Reshaping a nanobody against the quinol monooxygenase YgiN

The target is YgiN, a quinol monooxygenase from Alphaproteobacteria. The site spans a methionine-rich helical surface, a short loop and neighbouring strands. The binder is a 119-residue nanobody.

Target sequence: MLILMGHITLAPSDVAEFLADTRDFVANTRKLDGCLFYSIAMDDQASGRVLTVERWKDQDALTAHTQRPEMAEVMGKWMGTIKMDIQKYDASNERDLTN

Starting nanobody: DVQLVESGGGLVQAGGSLRLSCAASGFTIRRAHTYWGRQAPGKGREWVSGILADDFFIAYASSVKGRFTISRDNAKNTLYLQMNNLKPEDTALYYCAKQNKDSDELRYWGQGTQVTVSS

In silico complex, binder last:
Amino acid sequence: MLILMGHITLAPSDVAEFLADTRDFVANTRKLDGCLFYSIAMDDQASGRVLTVERWKDQDALTAHTQRPEMAEVMGKWMGTIKMDIQKYDASNERDLTN
Amino acid sequence: DVQLVESGGGLVQAGGSLRLSCAASGFTIRRAHTYWGRQAPGKGREWVSGILADDFFIAYASSVKGRFTISRDNAKNTLYLQMNNLKPEDTALYYCAKQNKDSDELRYWGQGTQVTVSS
């Protein structure tokens, strides 16, 4: 299982448009087989900081996601504007909080 | 010190091709998010293409997709932009950039190389 988490930073004035442009992309991504968790959310408006957290079944699922036409469309608009500070981790032994 | 030095610009006929190079020093290009941007006279800066660290993802602006190809040679610490089927509207100063980890500025920039496409 893969966990991706970190921040996307952009000009504070662009955050609302970025979140709006990614809303359907996030909803569609959550429907993918192998997407276990996917969220892009406001962290701090004043610094233009957006939180991203993702869980993927395996590397093949993540790679297929990055190759989607919808990914190319979103990143074709936004990659030149955003700063990405996101790390990927291998994770195992998932259990309920209380175990 | 971080340095980015662009080269390979020039005058070319519409429909022609050019290959731009960006020699990097002071950092390892494979480990960085790197980009091509351009600025036409009297216009704002426009991003062109980017490649993320470890080749995680490559993207293109819609205006150049299918015509331009970004790549890098990690052994030479160099970023490339192959430009095919050039159009007069591609006339601009082309510059490379890297993501800036340590500053409010989002990017470190090179000085640029001029591309002029004649009809």
């Amino acid at each position: 299982m893969l966990i991706l988490m970190g921040h996307i930073t952009l000009a504070p004035s662009d955050v609302a448009e970025f979140l709006a442009d990614t809303r359907d992309f996030v909803a569609n991504t959550r429907k993918l087989d192998g997407c276990l968790f996917y969220s892009i959310a406001m962290d701090d408006q004043a610094s233009g900081r957006v939180l991203t957290v993702e869980r993927w079944k395996d590397q093949d699922a993540l790679t297929a996601h990055t190759q989607r036409p919808e990914m190319a469309e979103v990143m074709g608009k936004w990659m030149g504007t955003i700063k990405m500070d996101i790390q990927k981790y291998d994770a195992s032994n998932e259990r309920d909080l209380t175990n | 010190d971080v340095q980015l030095v662009e080269s390979g610009g020039g005058l070319v006929q519409a429909g022609g091709s050019l290959r731009l190079s960006c020699a990097a020093s002071g950092f390892t290009i494979r480990r960085a998010h790197t980009y091509w941007g351009r600025q036409a006279p009297g216009k704002g800066r426009e991003w062109v293409s980017g490649i993320l660290a470890d080749d995680f993802f490559i993207a293109y602006a819609s205006s150049v997709k299918g015509r331009f190809t970004i790549s890098r040679d990690n052994a030479k610490n160099t970023l490339y932009l192959q430009m095919n089927n050039l159009k007069p509207e591609d006339t601009a100063l082309y510059y490379c950039a890297k993501q800036n980890k340590d500053s409010d500025e989002l990017r470190y920039w090179g000085q640029g190389t001029q591309v002029t496409v004649s009809s």

All structures and outcomes here are computed predictions, untested by experiment. Numbering runs sequentially along each chain, without an antibody scheme. Each round makes substitutions in the working design, the best nanobody so far.

Round 1. Does the nanobody gain or lose affinity with methionine in place of Arg107?

Prediction: It loses affinity. From CDR3, arginine hydrogen-bonds to the target backbone at Met79, Gly80 and Ile82. Methionine's side chain cannot donate such bonds and only grazes the loop, which probably explains the loss.

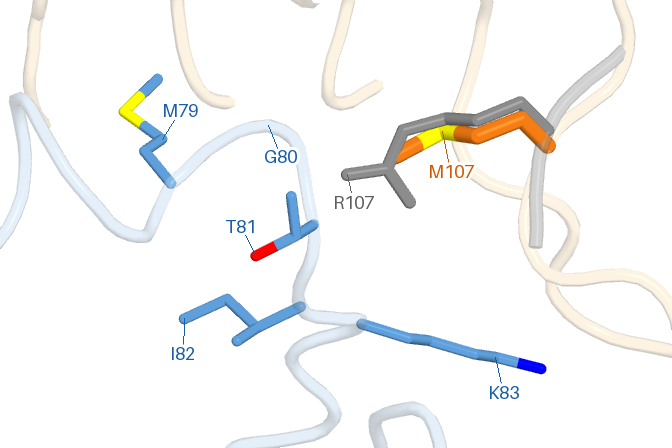
Methionine (orange) in place of Arg107 (gray), with target Met79, Gly80 and Ile82 in blue. Each close-up shows one of several predicted models, with close polar atoms joined by dashes; the description keeps to bonds found in a majority of the models.

Round 2. Is tryptophan in place of Phe57 neutral for binding?

Prediction: No, it is detrimental. The larger CDR2 ring keeps target Met71, Met75 and Met79 but trades Thr66 for Ala72. The binder's Trp47 also loses its hydrogen bond to the target's Gly76 backbone, suggesting that the bulk disturbs the fit nearby.

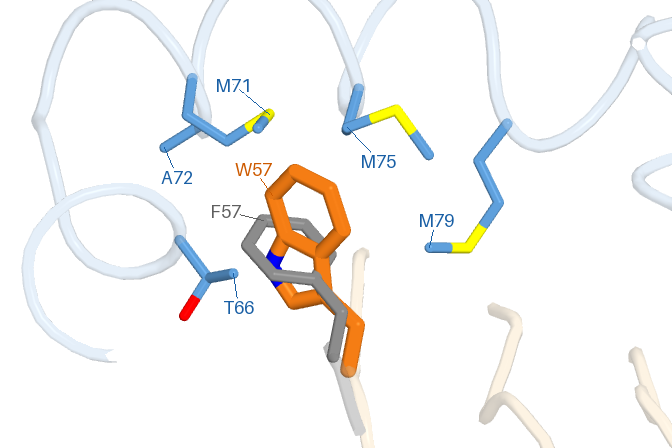
Tryptophan in place of Phe57, with target Thr66, Ala72 and Met75.

Round 3. Is it true that tyrosine in place of Phe57 weakens binding?

Prediction: No, it binds more strongly. Tyrosine keeps target Thr66, Met71 and Met75, gives up Met79 and hydrogen-bonds to the Ala72 backbone. Its hydroxyl plausibly anchors the ring with little added bulk. The binder's Gln99 also gains packing against target Met84. Tyr57 joins the working design.

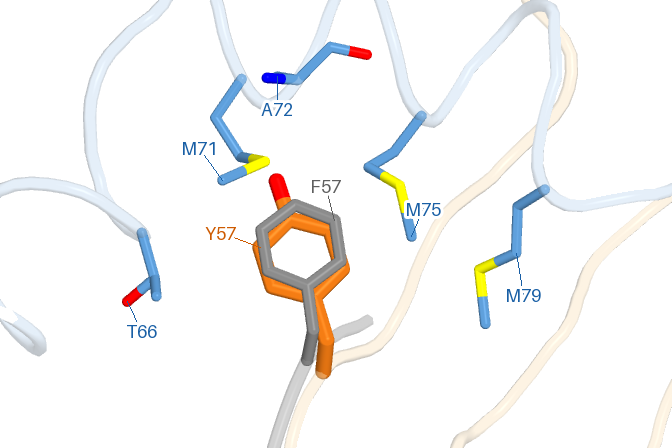
Tyrosine in place of Phe57, with target Met71, Ala72 and Met75.

Round 4. Does affinity rise or fall with proline in place of Ala59, leucine in place of Asp102 and tyrosine in place of Arg107?

Prediction: It falls sharply. No reliable pose emerges, so the new contacts are unknown. Previously, Ala59 rests against target Met75 and Met79, Arg107 bonds to the target backbone, and Asp102 has no steady partner.

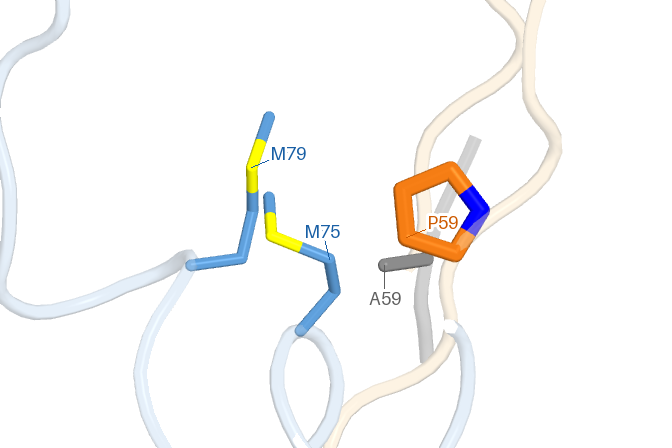
Proline in place of Ala59, with target Met75 and Met79.

Round 5. Is asparagine in place of Leu52 a neutral change?

Prediction: No, it is very harmful. This CDR2 leucine bridges target Met79 and Met84. Asparagine keeps only Met79, and the binder's Ala59 loses its own contact with that residue. A polar amide seems poorly suited to these greasy side chains.

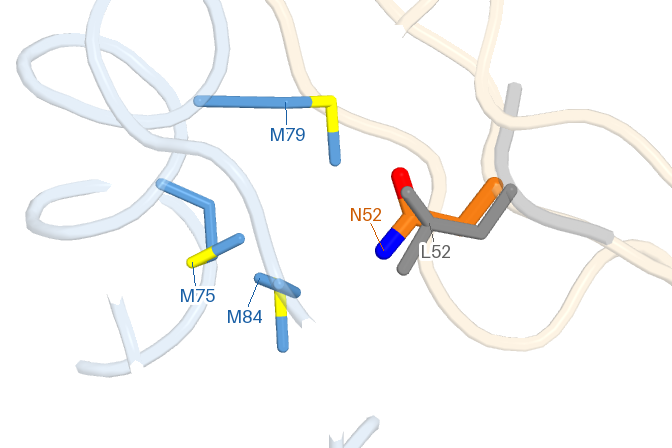
Asparagine in place of Leu52, with target Met75, Met79 and Met84.

Round 6. Should we expect poorer binding with tyrosine in place of Arg107?

Prediction: Yes, binding weakens. Tyrosine lies against target Thr81 and keeps the bond to the Ile82 backbone, but loses the one to Met79, which may account for the cost. The drop is smaller than in round 4, so the other substitutions there probably add harm.

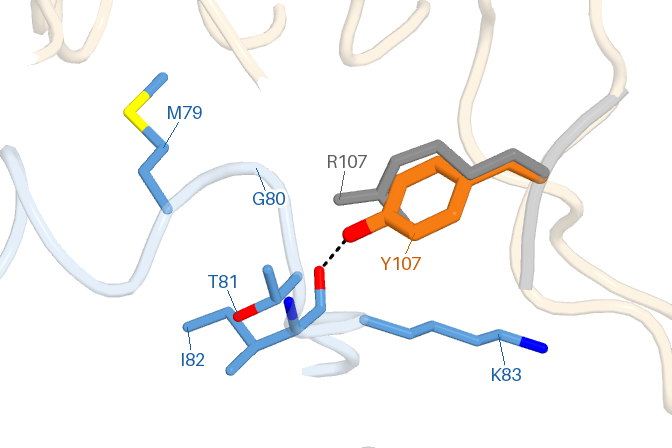
Tyrosine in place of Arg107, with target Met79, Thr81 and Ile82.

Round 7. Is affinity gained or lost with valine in place of Tyr57, glutamate in place of Gln99 and alanine in place of Arg107?

Prediction: It is gained. Valine gives up target Thr66 and Ala72 and sits against Met71, Met75 and Met79. Beside it, the binder's Phe56 now reaches target Leu62 and bonds through its backbone to Thr66 and Gln67. In CDR3, Glu99 and Ala107 lose their predecessors' hold on the strand and loop. Better CDR2 seating may outweigh that, though no substitution is isolated. All three carry forward.

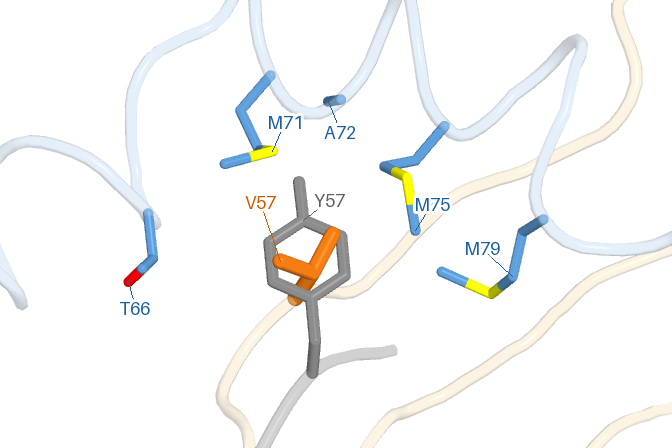
Valine in place of Tyr57, with target Met71, Met75 and Met79.

Round 8. Is binding indifferent to aspartate in place of Tyr35, arginine in place of Phe56 and serine in place of Asn100?

Prediction: No, it suffers greatly, and the nanobody cannot be placed with confidence. Beforehand, Tyr35 contacts target Met79, Phe56 contacts target Leu62 and Thr66, and Asn100's backbone bonds to target Lys83. Bringing charges to largely nonpolar surfaces is a plausible cause.

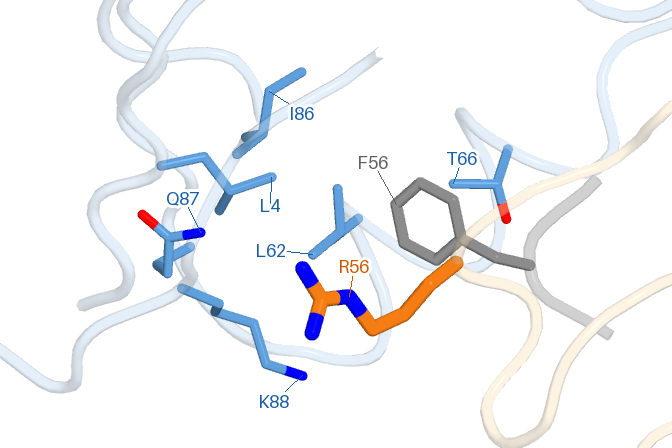
Arginine in place of Phe56, with target Leu4, Leu62 and Thr66.

Round 9. Is it true that binding weakens with glutamine in place of Glu99, leucine in place of Lys101 and tyrosine in place of Ala107?

Prediction: No, it strengthens. Gln99 again meets target Lys83 and bonds to the Met84 backbone. Leu101 lies against target Lys83 and Asp85, where lysine has no lasting contact, while Tyr107 only brushes the loop. The binder's His33, Phe56 and Leu106 pick up target Met84, Leu4 and Thr81, respectively. A fuller grip on the strand may explain the gain, and all three substitutions stay.

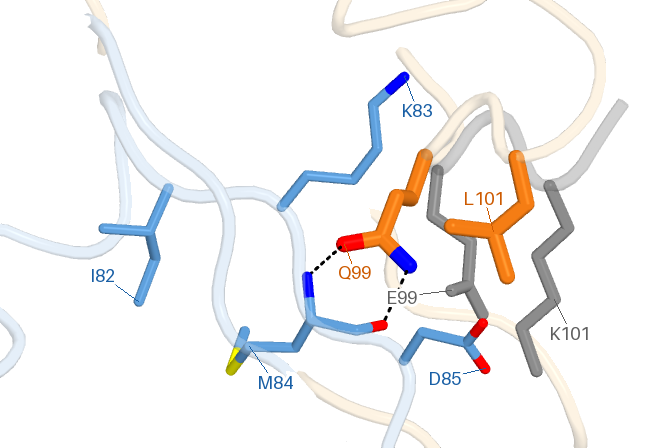
Glutamine in place of Glu99 and leucine in place of Lys101, with target Lys83, Met84 and Asp85.

Round 10. Does affinity rise or fall with tyrosine in place of Gly50, aspartate in place of Leu101 and leucine in place of Glu105?

Prediction: It falls steeply. Tyr50 presses on target Met75 and Met79, where glycine hardly makes contact, and the pose shifts. Asp101 bonds through its backbone to target Lys83 but loses leucine's packing, while Leu105 loses glutamate's backbone bond there. The binder's Tyr107 gains bonds to the loop, but Trp47, Phe56 and Val57 shed contacts. Crowding and repulsion from target Asp85 could both contribute.

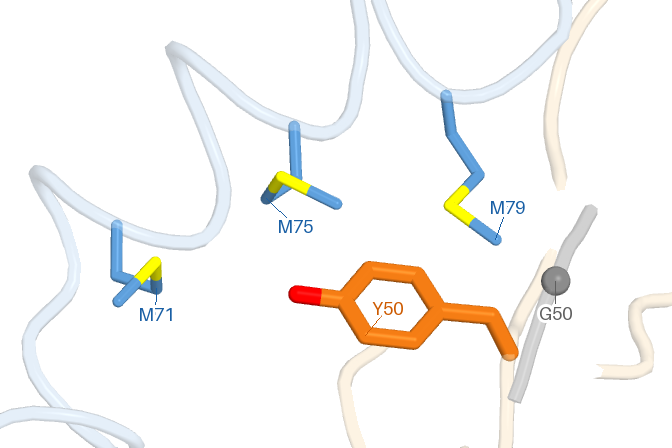
Tyrosine in place of Gly50, with target Met71, Met75 and Met79.

Round 11. Is it neutral to put isoleucine in place of Phe56, methionine in place of Ile58 and tyrosine in place of Gln99?

Prediction: No, it is highly detrimental, leaving no dependable pose. In the working design, Phe56 covers target Leu4, Leu62 and Thr66, Gln99 holds the target strand, and Ile58 has no steady contact. Disturbing both ends of the interface may be too much.

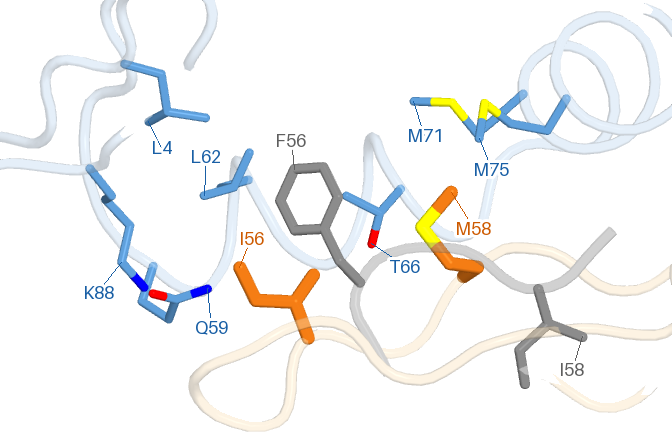
Isoleucine in place of Phe56 and methionine in place of Ile58, with target Leu4, Leu62 and Thr66.

Round 12. Should we expect poorer binding with tyrosine in place of Phe56, leucine in place of Val57 and lysine in place of Leu101?

Prediction: Yes, much poorer. Tyr56 loses target Leu4 and its backbone bond to Thr66, although Leu57 adds packing on that threonine. Lys101 trades packing along the strand for a backbone bond to target Lys83, and the binder's His33, Glu105 and Leu106 lose contacts. Both CDR2 and CDR3 appear less well seated.

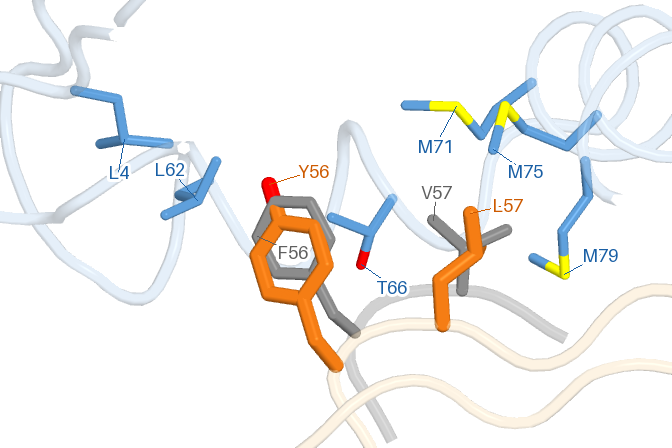
Leucine in place of Val57 and tyrosine in place of Phe56, with target Leu4, Thr66 and Met71.

Round 13. Is affinity gained or lost with tyrosine in place of Gln99, glycine in place of Leu101 and alanine in place of Asp104?

Prediction: A great deal is lost. Tyr99 preserves glutamine's contacts, and Ala104 gives up only a glancing touch. Gly101, lacking a side chain, merely skims target Lys83 and Asp85, making it a likely contributor. The binder's His33, Tyr35 and Phe56 also lose packing.

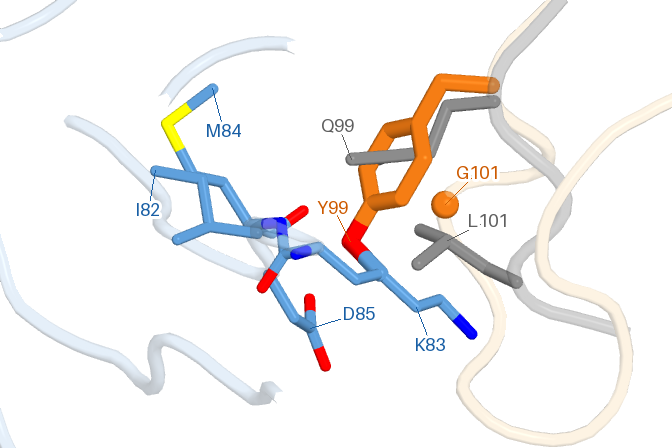
Tyrosine in place of Gln99 and glycine in place of Leu101, with target Lys83, Met84 and Asp85.

Round 14. Is binding unchanged by leucine in place of Val57, lysine in place of Leu101 and lysine in place of Tyr107?

Prediction: No, it is far weaker. Leu57 adds target Thr66, and Lys107 bonds to the target's Gly80 backbone, but Lys101 scarcely reaches the strand, and the binder's His33 and Phe56 lose contacts. Round 12 shares Leu57 and Lys101, casting suspicion on that pair without separating them.

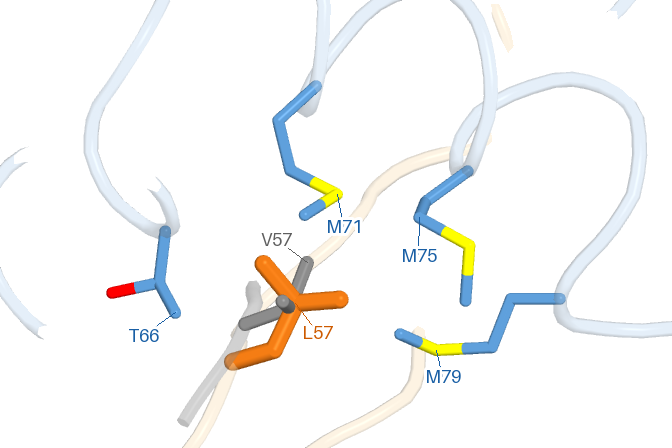
Leucine in place of Val57, with target Thr66, Met71 and Met75.

Round 15. Is it true that arginine in place of Gly50 weakens binding?

Prediction: Yes, severely, and no trustworthy pose remains. This CDR2 glycine sits just within reach of target Met79, so a long, charged side chain probably finds neither room nor a partner.

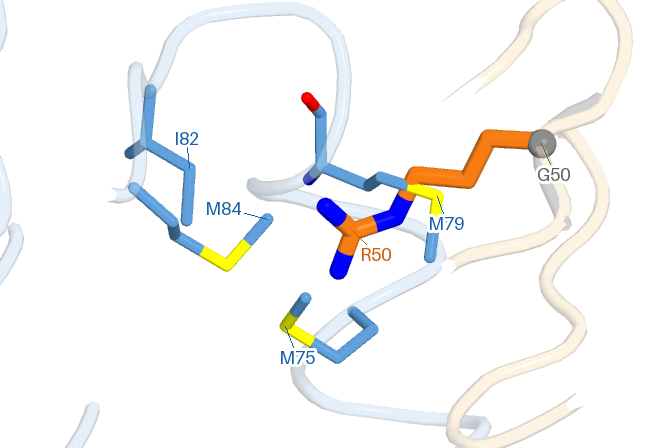
Arginine in place of Gly50, laid onto the working design's pose, with target Met75, Met79 and Met84.

Round 16. Does affinity rise or fall with leucine in place of Tyr35, aspartate in place of Asn100 and tryptophan in place of Glu105?

Prediction: It falls a long way. Leu35 loses tyrosine's packing on target Met79 and only grazes Gly80. Asp100 and Trp105 retain their backbone bonds to target Lys83, and the binder's Trp47 and Tyr107 gain contacts. The missing ring is the most visible suspect, though it is not tested alone here.

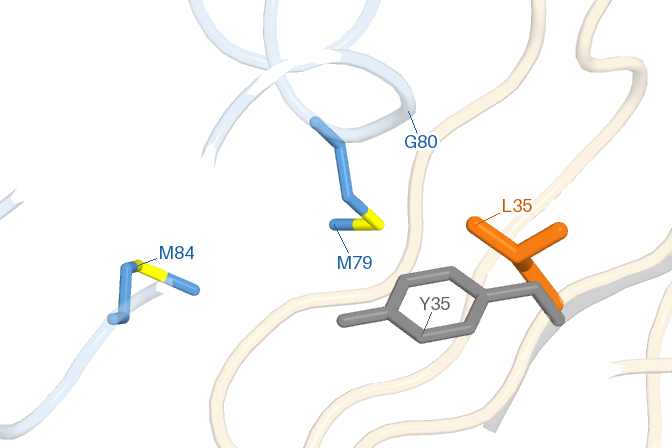
Leucine in place of Tyr35, with target Met79, Gly80 and Met84.

Round 17. Is arginine in place of Tyr35 neutral for binding?

Prediction: No, it is strongly detrimental. This CDR1 position leaves target Met79 to touch Gly80 and bond to its backbone, while the binder's Leu101, Glu105 and Leu106 lose contacts. A new hydrogen bond apparently cannot replace an aromatic ring against methionine.

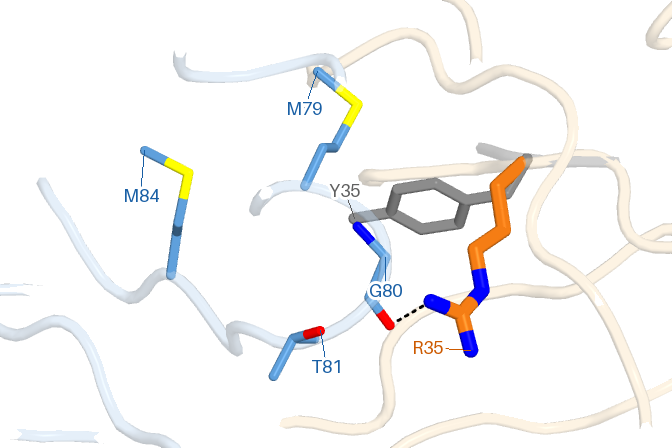
Arginine in place of Tyr35, with target Met79, Gly80 and Thr81.

The best design overall comes from round 9. It differs from the start by Val57, Leu101 and Tyr107, has a confidently modelled interface and is predicted to bind far better.

Final nanobody: DVQLVESGGGLVQAGGSLRLSCAASGFTIRRAHTYWGRQAPGKGREWVSGILADDFVIAYASSVKGRFTISRDNAKNTLYLQMNNLKPEDTALYYCAKQNLDSDELYYWGQGTQVTVSS

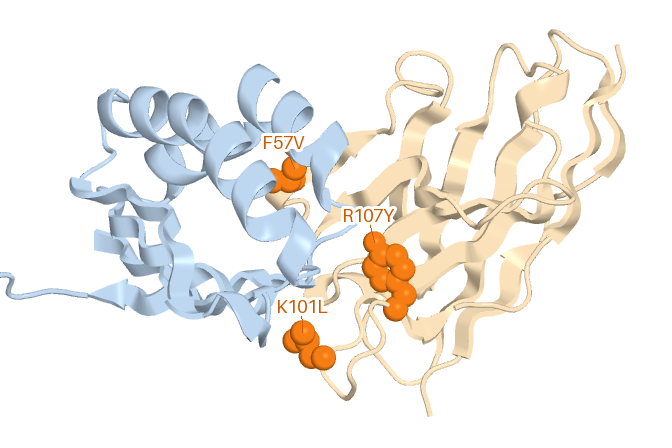
The final complex, with the target pale blue, the binder pale orange and side chains that differ from the start as orange spheres.

The predictions favor a nonpolar cover for the target's methionines, especially Met79, supplied by the binder's aromatic Tyr35 and Trp47 and aliphatic Leu52, Val57 and Ala59. Binder Phe56 extends that cover to target Leu4, Leu62 and Thr66. Along the target strand from Lys83 to Asp85, they favor hydrogen bonds from Gln99 and the CDR3 backbone, with packing from Leu101 and Leu106. Binder position 107 depends on context: arginine beats methionine and tyrosine early on, yet the best design does without it.

The predictions argue against arginine at binder position 35, a polar residue at 52, tryptophan at 57 and bulk at 50. Replacing Phe56 or Leu101 also looks costly, although that evidence comes only from combined substitutions.